A nanobody against an amino acid-binding protein from Actinomycetota

A tyrosine on one of the target's strands is the landmark of this site, with side chains from all three of the nanobody's CDR loops gathered around it. The target is an amino acid-binding protein from an unclassified member of the Actinomycetota, possibly just one domain of it, and the binder is a 123-residue nanobody. The structures and binding effects described here, however plausible, are computed and have not been measured.

Target sequence: MATDLTIMIHDRPGAAADVADALGRSDVNIEGVCCTPSDGYGELHVVVADAARAREALHQAGIKVTDEREVLLLDVEDRPGVLADIARRVADAGVNLATLYLATSTRLVLGAEDLDGLRRAVS

Starting nanobody: QVQLVESGGGLAKPGGSLRLSCVATGTITDHNFKGWYRQAPGKDRELVAEITAGGIPLYADSVKGRFTISRDDAKNAVYLQMSDLKSEDTAVYYCNIVDFTPRGGRAEFYRYWGQGTRVTVSS

This is the structural model for those sequences.
């Protein structure tokens, strides 16, 4: 299990770099990341192993965390069809994915309101 | 309902200073950005400055080095200290708040506008 942190940033050059710098200076590894533009702002998601340490590092840099979610980091093969198979299993279990993106080291970030059902669907 | 009340506008001479204030009433989260936009006659509304929930400012190029944005979360307020005013700064200045609400793996946001306060810089 890992933690997905939601950070709202300006949609401007350097905003994501500032977040990454703050985490890196405190030796917090970013296990996965995605960013979605939203009406002039960036919704940045970063996956970390130690949420408390990440929050402290960000706070010291003046960066507030809007939300935190527990997520699965799932090791996957880097081959055609792997995501389709996993997404199908999750769907067949009746679990709605709240978040889905790639992490480092050929992993998926998976989040759902029904986290226990999600875990069962992919095991 | 969130309501924004601006004050501090008025007449200034070139090179002068004004301080705009905006106080929000109603319920907003701790995850909000506050800012100032302006609209000169015959022009589109433009961003002047915005400050993140954690206190990181963003300025339009035309005001960098002359204007300073700040926030006071205890008073639910945002301020714009305008210095070295120029005739080009003549506009109606609008307070803006973007409130980011956590919701199951993504943020929703709501945008609020004040009624505006007029700033006139005349030689």
């Amino acid at each position: 299990m890992a933690t997905d942190l939601t950070i709202m940033i300006h949609d401007r050059p350097g905003a994501a770099a500032d977040v990454a710098d703050a985490l890196g200076r405190s030796d917090v590894n970013i296990e996965g990341v995605c960013c979605t533009p939203s009406d002039g702002y960036g919704e940045l998601h970063v996956v970390v192993a130690d949420a408390a340490r990440a929050r402290e590092a960000l706070h010291q840099a003046g960066i507030k965390v809007t939300d935190e979610r527990e997520v699965l980091l799932l090791d996957v093969e880097d081959r055609p069809g792997v995501l389709a198979d996993i997404a199908r299993r999750v769907a067949d279990a009746g679990v709605n994915l709240a978040t889905l993106y790639l992490a480092t080291s050929t992993r998926l970030v998976l989040g759902a309101e029904d986290l226990d059902g999600l875990r069962r669907a992919v095991s | 309902q969130v309501q924004l009340v601006e004050s501090g506008g008025g007449l200034a001479k070139p090179g002068g200073s004004l301080r705009l204030s905006c106080v929000a009433t109603g319920t907003i989260t701790d995850h909000n950005f506050k800012g100032w936009y302006r609209q000169a006659p015959g022009k589109d509304r433009e961003l002047v400055a915005e400050i993140t929930a954690g206190g990181i400012p963003l300025y339009a190029d035309s005001v960098k080095g002359r204007f300073t944005i700040s926030r006071d979360d205890a008073k639910n307020a945002v301020y714009l200290q305008m210095s070295d005013l120029k005739s080009e700064d003549t506009a109606v200045y609008y307070c803006n708040i973007v409130d980011f609400t956590p919701r199951g793996g993504r943020a929703e946001f709501y945008r609020y506008w004040g009624q505006g306060t007029r700033v006139t810089v005349s030689s």

Residues are numbered sequentially along each chain, without an antibody numbering scheme. The tyrosine is target Tyr41, and in the starting model it meets binder Phe33, Glu50, Val98 and Phe100. Glu50 hydrogen bonds to both Tyr41 and target His10, while the two phenylalanines also cover target Met8. Further along the site, binder Ala53 rests on target Lys64, and binder His31 and Pro102 lie against target Thr66. Each step makes one or two substitutions in the template, meaning the best design so far, and is judged against it.

Step 1. Relative to the starting design, Ala107Val in CDR3 is predicted to make the nanobody a far better binder. The alanine only grazes target Met8 and Glu43. Valine packs against both, and its backbone gains a hydrogen bond to Glu43. The two extra methyl groups probably fill space beside the methionine, and a β-branched residue favors an extended backbone, which may help present the main chain for that bond. This variant becomes the template.

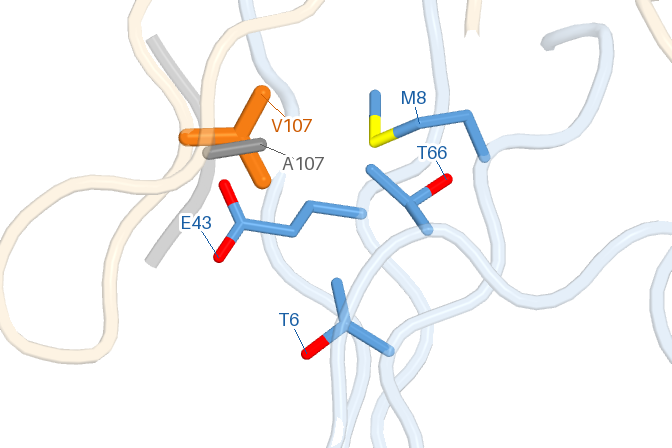
Ala107Val beside target Thr6, Met8, Glu43 and Thr66, with the old side chain in gray, the new one in orange and the target's residues in blue. Each close-up shows one of several predicted models, with close polar atoms joined by dashes; the text goes by what most predictions agree on, which may be fewer bonds.

Step 2. The computed outcome of Gly54Gln in CDR2 together with Val107Asn is a large loss of binding. In the template, Gly54 sits at the edge of contact with target Gly62 and Lys64, and Val107 holds Met8 and Glu43. The variant cannot be placed reliably on the target, so there are no new contacts to read. Glutamine may crowd the target's loop, and asparagine puts a polar amide where a hydrophobic group met the methionine, but the blame cannot be divided. The template is unchanged.

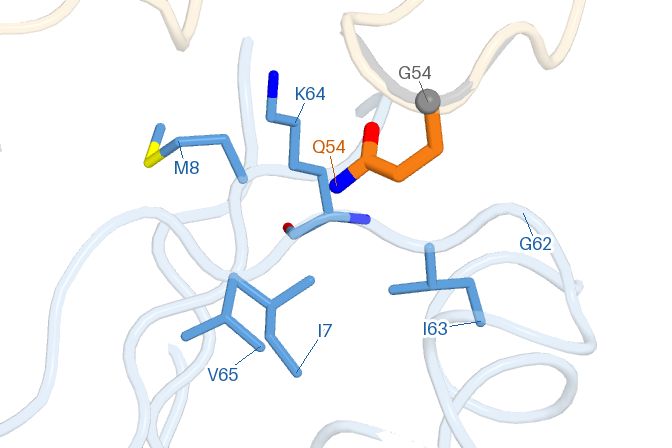
Gly54Gln, with the variant laid onto the template's pose, near target Met8, Gly62, Ile63, Lys64 and Val65.

Step 3. With Phe33Tyr in CDR1 and Ile56Thr in CDR2, predicted affinity sinks below the template's. Tyrosine keeps the ring's packing on target Met8, His10 and Tyr41 and adds a hydrogen bond to the Met8 backbone, though it no longer lies against Ile9. Threonine, like the isoleucine before it, only brushes the target near His10 and Gly62. Burying a hydroxyl may cost more than its new bond repays, but either substitution could be responsible, and neither is kept.

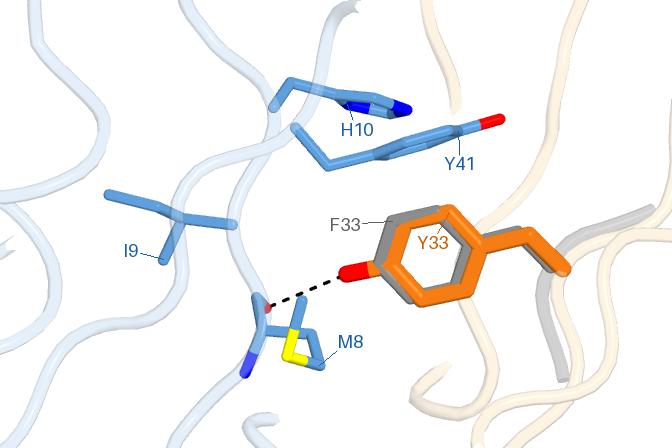
Phe33Tyr among target Met8, Ile9, His10 and Tyr41.

Step 4. Ile56Arg and Phe109Leu together make the nanobody a better binder than the template in the prediction. Where isoleucine made only glancing contacts, arginine forms a salt bridge with target Asp18 on a helix, hydrogen bonds to the backbone of Ala61 and lies against Gly62. Its long, charged side chain is well suited to reaching an acid and a backbone carbonyl at once. In CDR3, leucine trades the phenylalanine's contacts with target Ser38 and Asp39 for packing on Tyr41. Both changes look useful, though their shares are unknown, and both enter the template.

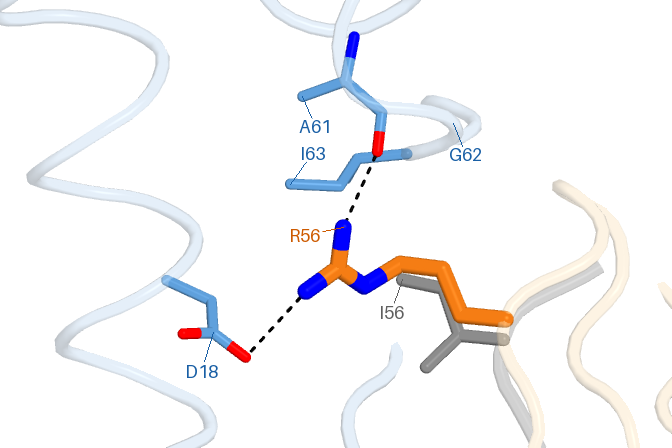
Ile56Arg with target Asp18, Ala61, Gly62 and Ile63.

Step 5. The modelled outcome of Arg111Leu in CDR3 is a loss of binding. The arginine forms a salt bridge with target Asp39, whereas leucine finds no lasting contact. Binder Leu109 also slips off target Tyr41, and binder Arg56 off target Gly62. The ion pair presumably helps seat this end of CDR3 as well as contributing its own attraction, so Arg111 stays.

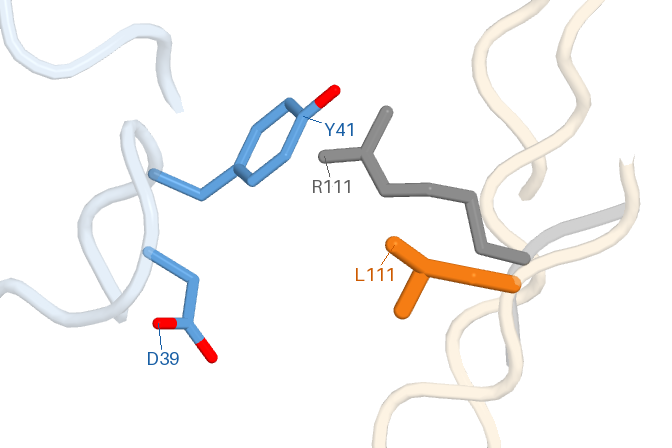
Arg111Leu near target Asp39 and Tyr41.

Step 6. The Arg106His variant's predicted affinity stays about level with the template's. Both side chains at this CDR3 position merely skim target Glu43. The arginine has an acid nearby but forms no salt bridge with it, which probably explains why giving up the charge costs so little. The template keeps Arg106.

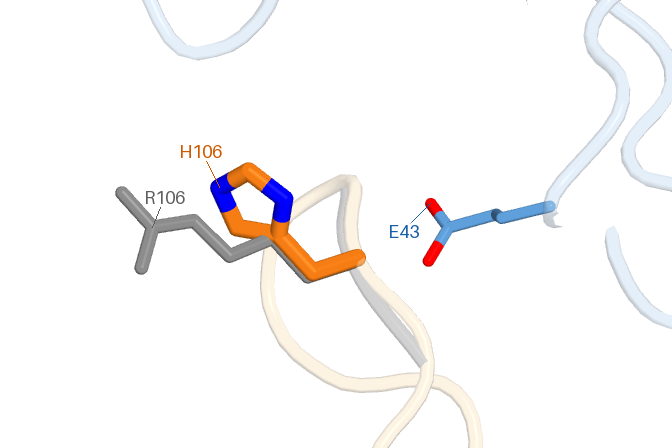
Arg106His next to target Glu43.

Step 7. Compared with the template, Gly54Asn is expected to give a poorer binder. Asparagine packs on target Gly62 and Lys64, which the glycine hardly reached, and binder His31 gains a contact with Lys64. However, binder Arg56 loses its packing on Gly62. A side chain here may displace its neighbor, or the CDR2 turn may need a backbone shape that comes most easily to glycine. The added contacts bring no benefit, and Gly54 is retained.

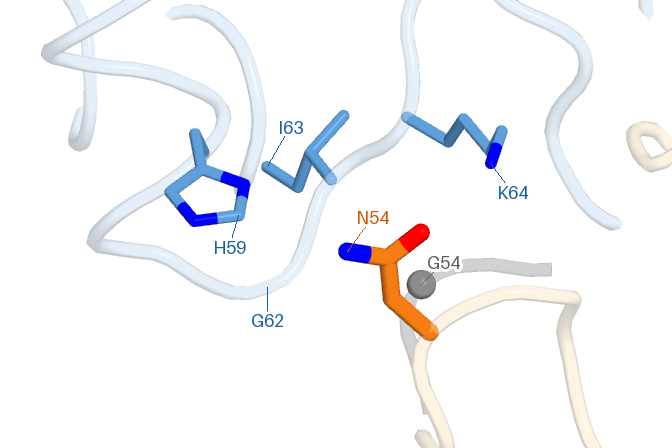
Gly54Asn beside target His59, Gly62, Ile63 and Lys64.

Step 8. Val107His results in a predicted loss of binding. Histidine preserves the backbone hydrogen bond to target Glu43 and spreads over Thr6, Thr66 and Asp67, but gives up Met8. Binder Pro102 loses its own hold on Thr66 and Asp67, while binder Phe33 picks up target Ile9. The ring seems to take over surface that the proline already covered, at the expense of the methionine contact. The backbone bond alone appears insufficient, and valine remains.

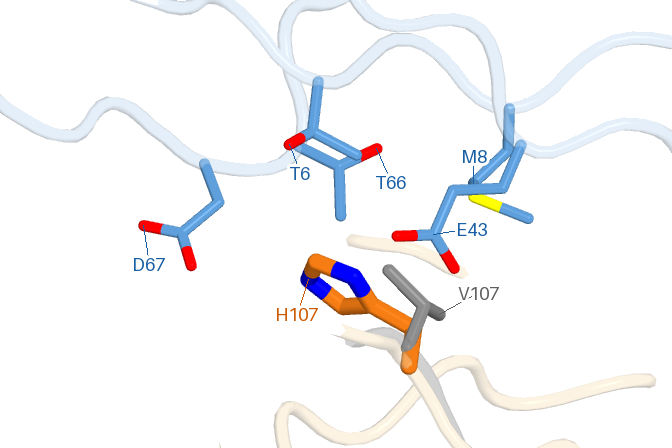
Val107His among target Thr6, Met8, Glu43, Thr66 and Asp67.

Step 9. With Asp30Arg in CDR1, computed affinity holds roughly at the template's level. The aspartate hydrogen bonds through its backbone to target Lys64, and the arginine is only marginally in contact with that residue. Losing the bond and reversing the charge near a lysine might have been costly, so the position is probably peripheral and well solvated. Asp30 is left in place.

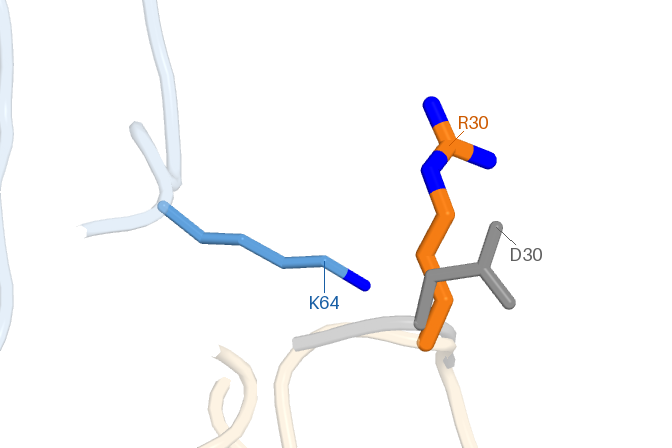
Asp30Arg near target Lys64.

Step 10. Gly54Ser combined with Leu109Ser makes the nanobody a poorer binder than the template, as modelled. Ser54 hydrogen bonds to the backbone of target Gly62 and Lys64, and Ser109 leaves target Tyr41 to touch and hydrogen bond with Asp39. Binder Phe33 and Thr52 gain contacts with target Ile9 and His10, respectively, but binder Ala53 comes off Lys64 and Arg56 again comes off Gly62. The new polar bonds seem a poor exchange for the lost packing. The disturbance at Arg56 echoes step 7, although neither serine is tested alone. Both are dropped.

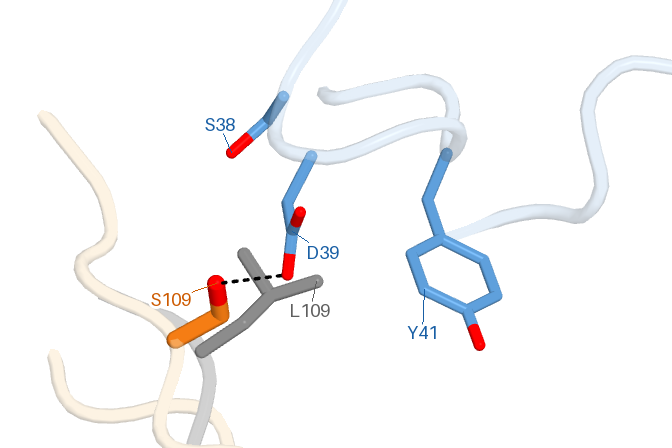
Leu109Ser with target Ser38, Asp39 and Tyr41.

Step 11. The predicted result of Phe33Ile with Gly104Tyr in CDR3 is weaker binding. Phenylalanine spans target Met8, His10 and Tyr41, whereas isoleucine reaches only Tyr41. Gly104 is scarcely in contact with target Arg69, but tyrosine packs on it, extends to target Ala98, Gly111, Ala112 and Glu113, and hydrogen bonds to the Ala112 backbone. Binder Glu50 settles against His10, and binder Pro102 loses target Thr66. A likely reading is that new surface at the rim cannot replace an aromatic ring at the center, though the tyrosine could itself be harmful. The template stands.

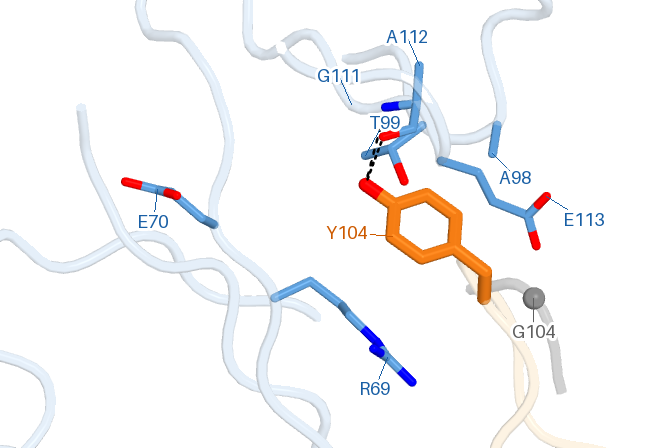
Gly104Tyr with target Arg69, Ala98, Gly111, Ala112 and Glu113.

Step 12. The Val98Met variant's affinity is predicted to fall below the template's. Both residues at this CDR3 position pack on target Tyr41, but with methionine there, binder Phe33 loses the tyrosine and binder Glu50 loses both its packing and its hydrogen bond to it. Small gains, binder Phe33 on target Ile9 and binder Thr52 on target His10, do not compensate. The longer side chain probably crowds the cluster around Tyr41, so the compact valine is kept.

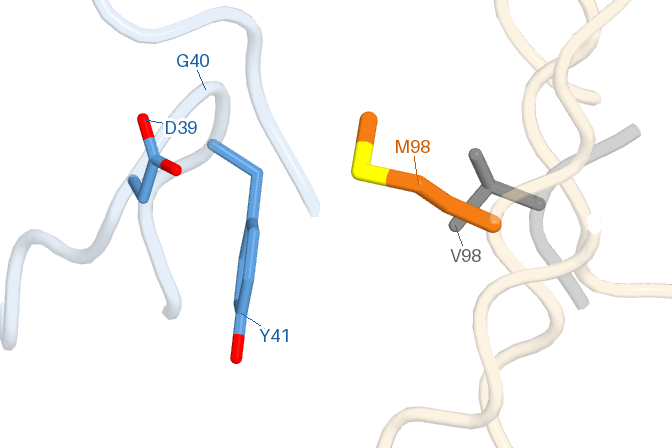
Val98Met beside target Asp39, Gly40 and Tyr41.

Step 13. Thr29Ser in CDR1 gives a binder predicted to be about equivalent to the template. Neither residue makes a persistent contact with the target, and removing one methyl group away from the interface would be expected to matter little. Thr29 stays.

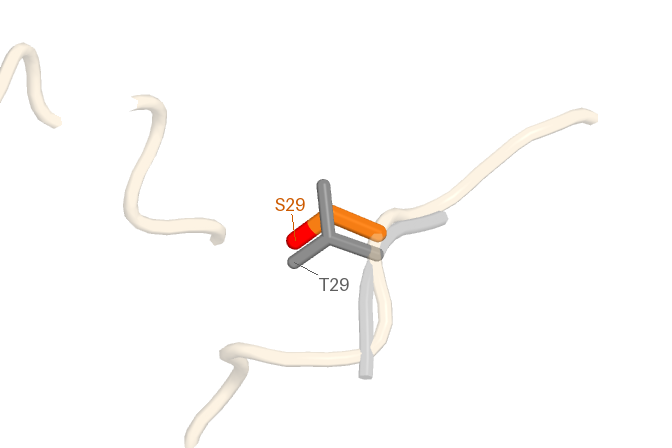
Thr29Ser, with no target residue close enough to be drawn.

Step 14. The computed effect of Arg56Ile with Val107Thr is a loss of binding. Restoring isoleucine removes the salt bridge to target Asp18 and the hydrogen bond to the Ala61 backbone, leaving only light contacts. Threonine has nearly valine's shape and still packs on target Met8, but it loses both the packing and the backbone bond at Glu43. Either loss could account for the result, and the template keeps Arg56 and Val107.

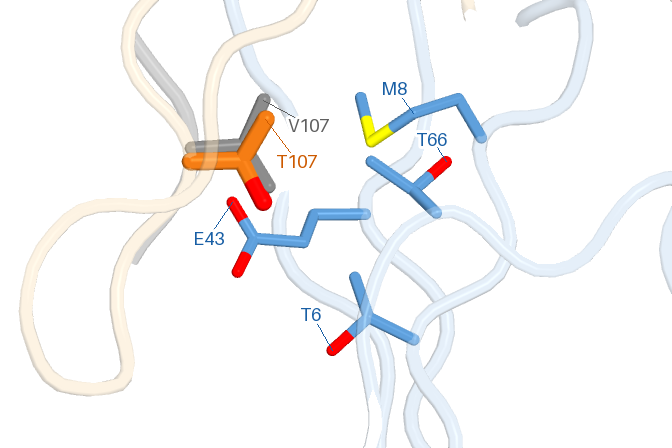
Val107Thr near target Thr6, Met8, Glu43 and Thr66.

Step 15. With Gly105Thr in CDR3, expected affinity remains close to the template's. The glycine passes lightly by target Glu43, His45 and Arg69. Threonine packs on target Arg69 and Ala98 and hydrogen bonds to the Ala98 backbone, while binder Gly104 gains a backbone hydrogen bond to Arg69. The contacts do not explain why these additions bring no gain, and the substitution is not adopted.

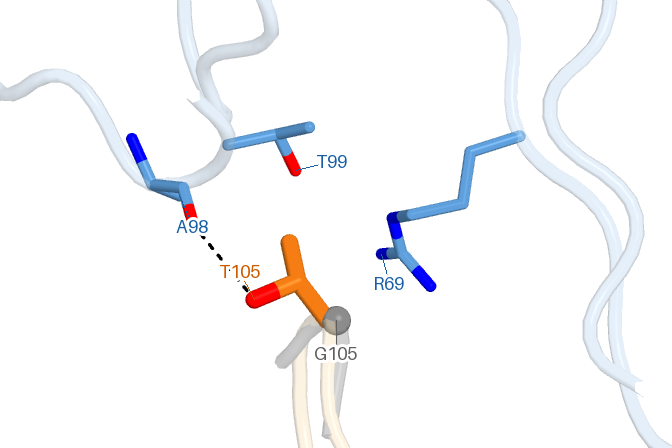
Gly105Thr with target Arg69, Ala98 and Thr99.

The best design overall is the one from step 4, carrying Ile56Arg, Ala107Val and Phe109Leu. It is predicted to bind far better than the starting nanobody, although confidence in its modelled interface is only moderate.

Final nanobody: QVQLVESGGGLAKPGGSLRLSCVATGTITDHNFKGWYRQAPGKDRELVAEITAGGRPLYADSVKGRFTISRDDAKNAVYLQMSDLKSEDTAVYYCNIVDFTPRGGRVELYRYWGQGTRVTVSS

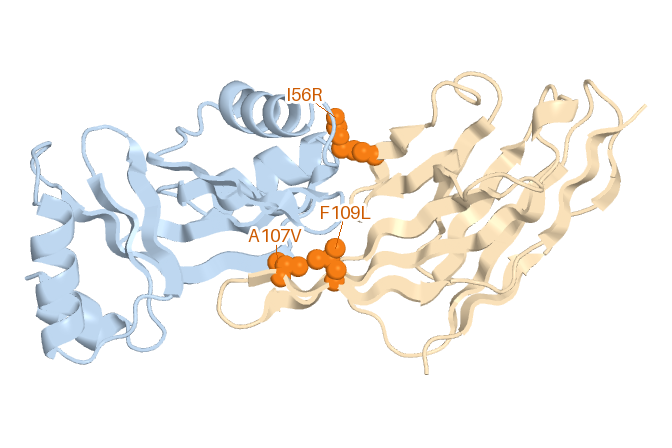
The whole final complex, with the target in pale blue, the binder in pale orange and the side chains that differ from the start as orange spheres.

For this target, the predictions favor a closely fitted, largely hydrophobic center over its Met8, His10 and Tyr41. On the binder, that means phenylalanines at 33 and 100, a compact valine at 98 and leucine at 109, with Glu50 supplying hydrogen bonds to the histidine and tyrosine. The clearest single gain comes from a small, branched, nonpolar side chain at binder position 107, which packs on target Met8 while its backbone bonds to Glu43. Around this center, the models favor arginines that pair with the target's acids: binder Arg111 with Asp39 and, on evidence from paired substitutions only, binder Arg56 with Asp18.

The predictions argue against a side chain at binder position 54, extra bulk at 98 or 107, and probably polar replacements for the hydrophobic contacts at 107 and 109. Binder positions 29, 30, 105 and 106 tolerate the substitutions tried without benefiting from them. Extra contacts and hydrogen bonds repeatedly fail to improve predicted binding here, so a new one is best judged by whether it leaves its neighbors' existing contacts intact.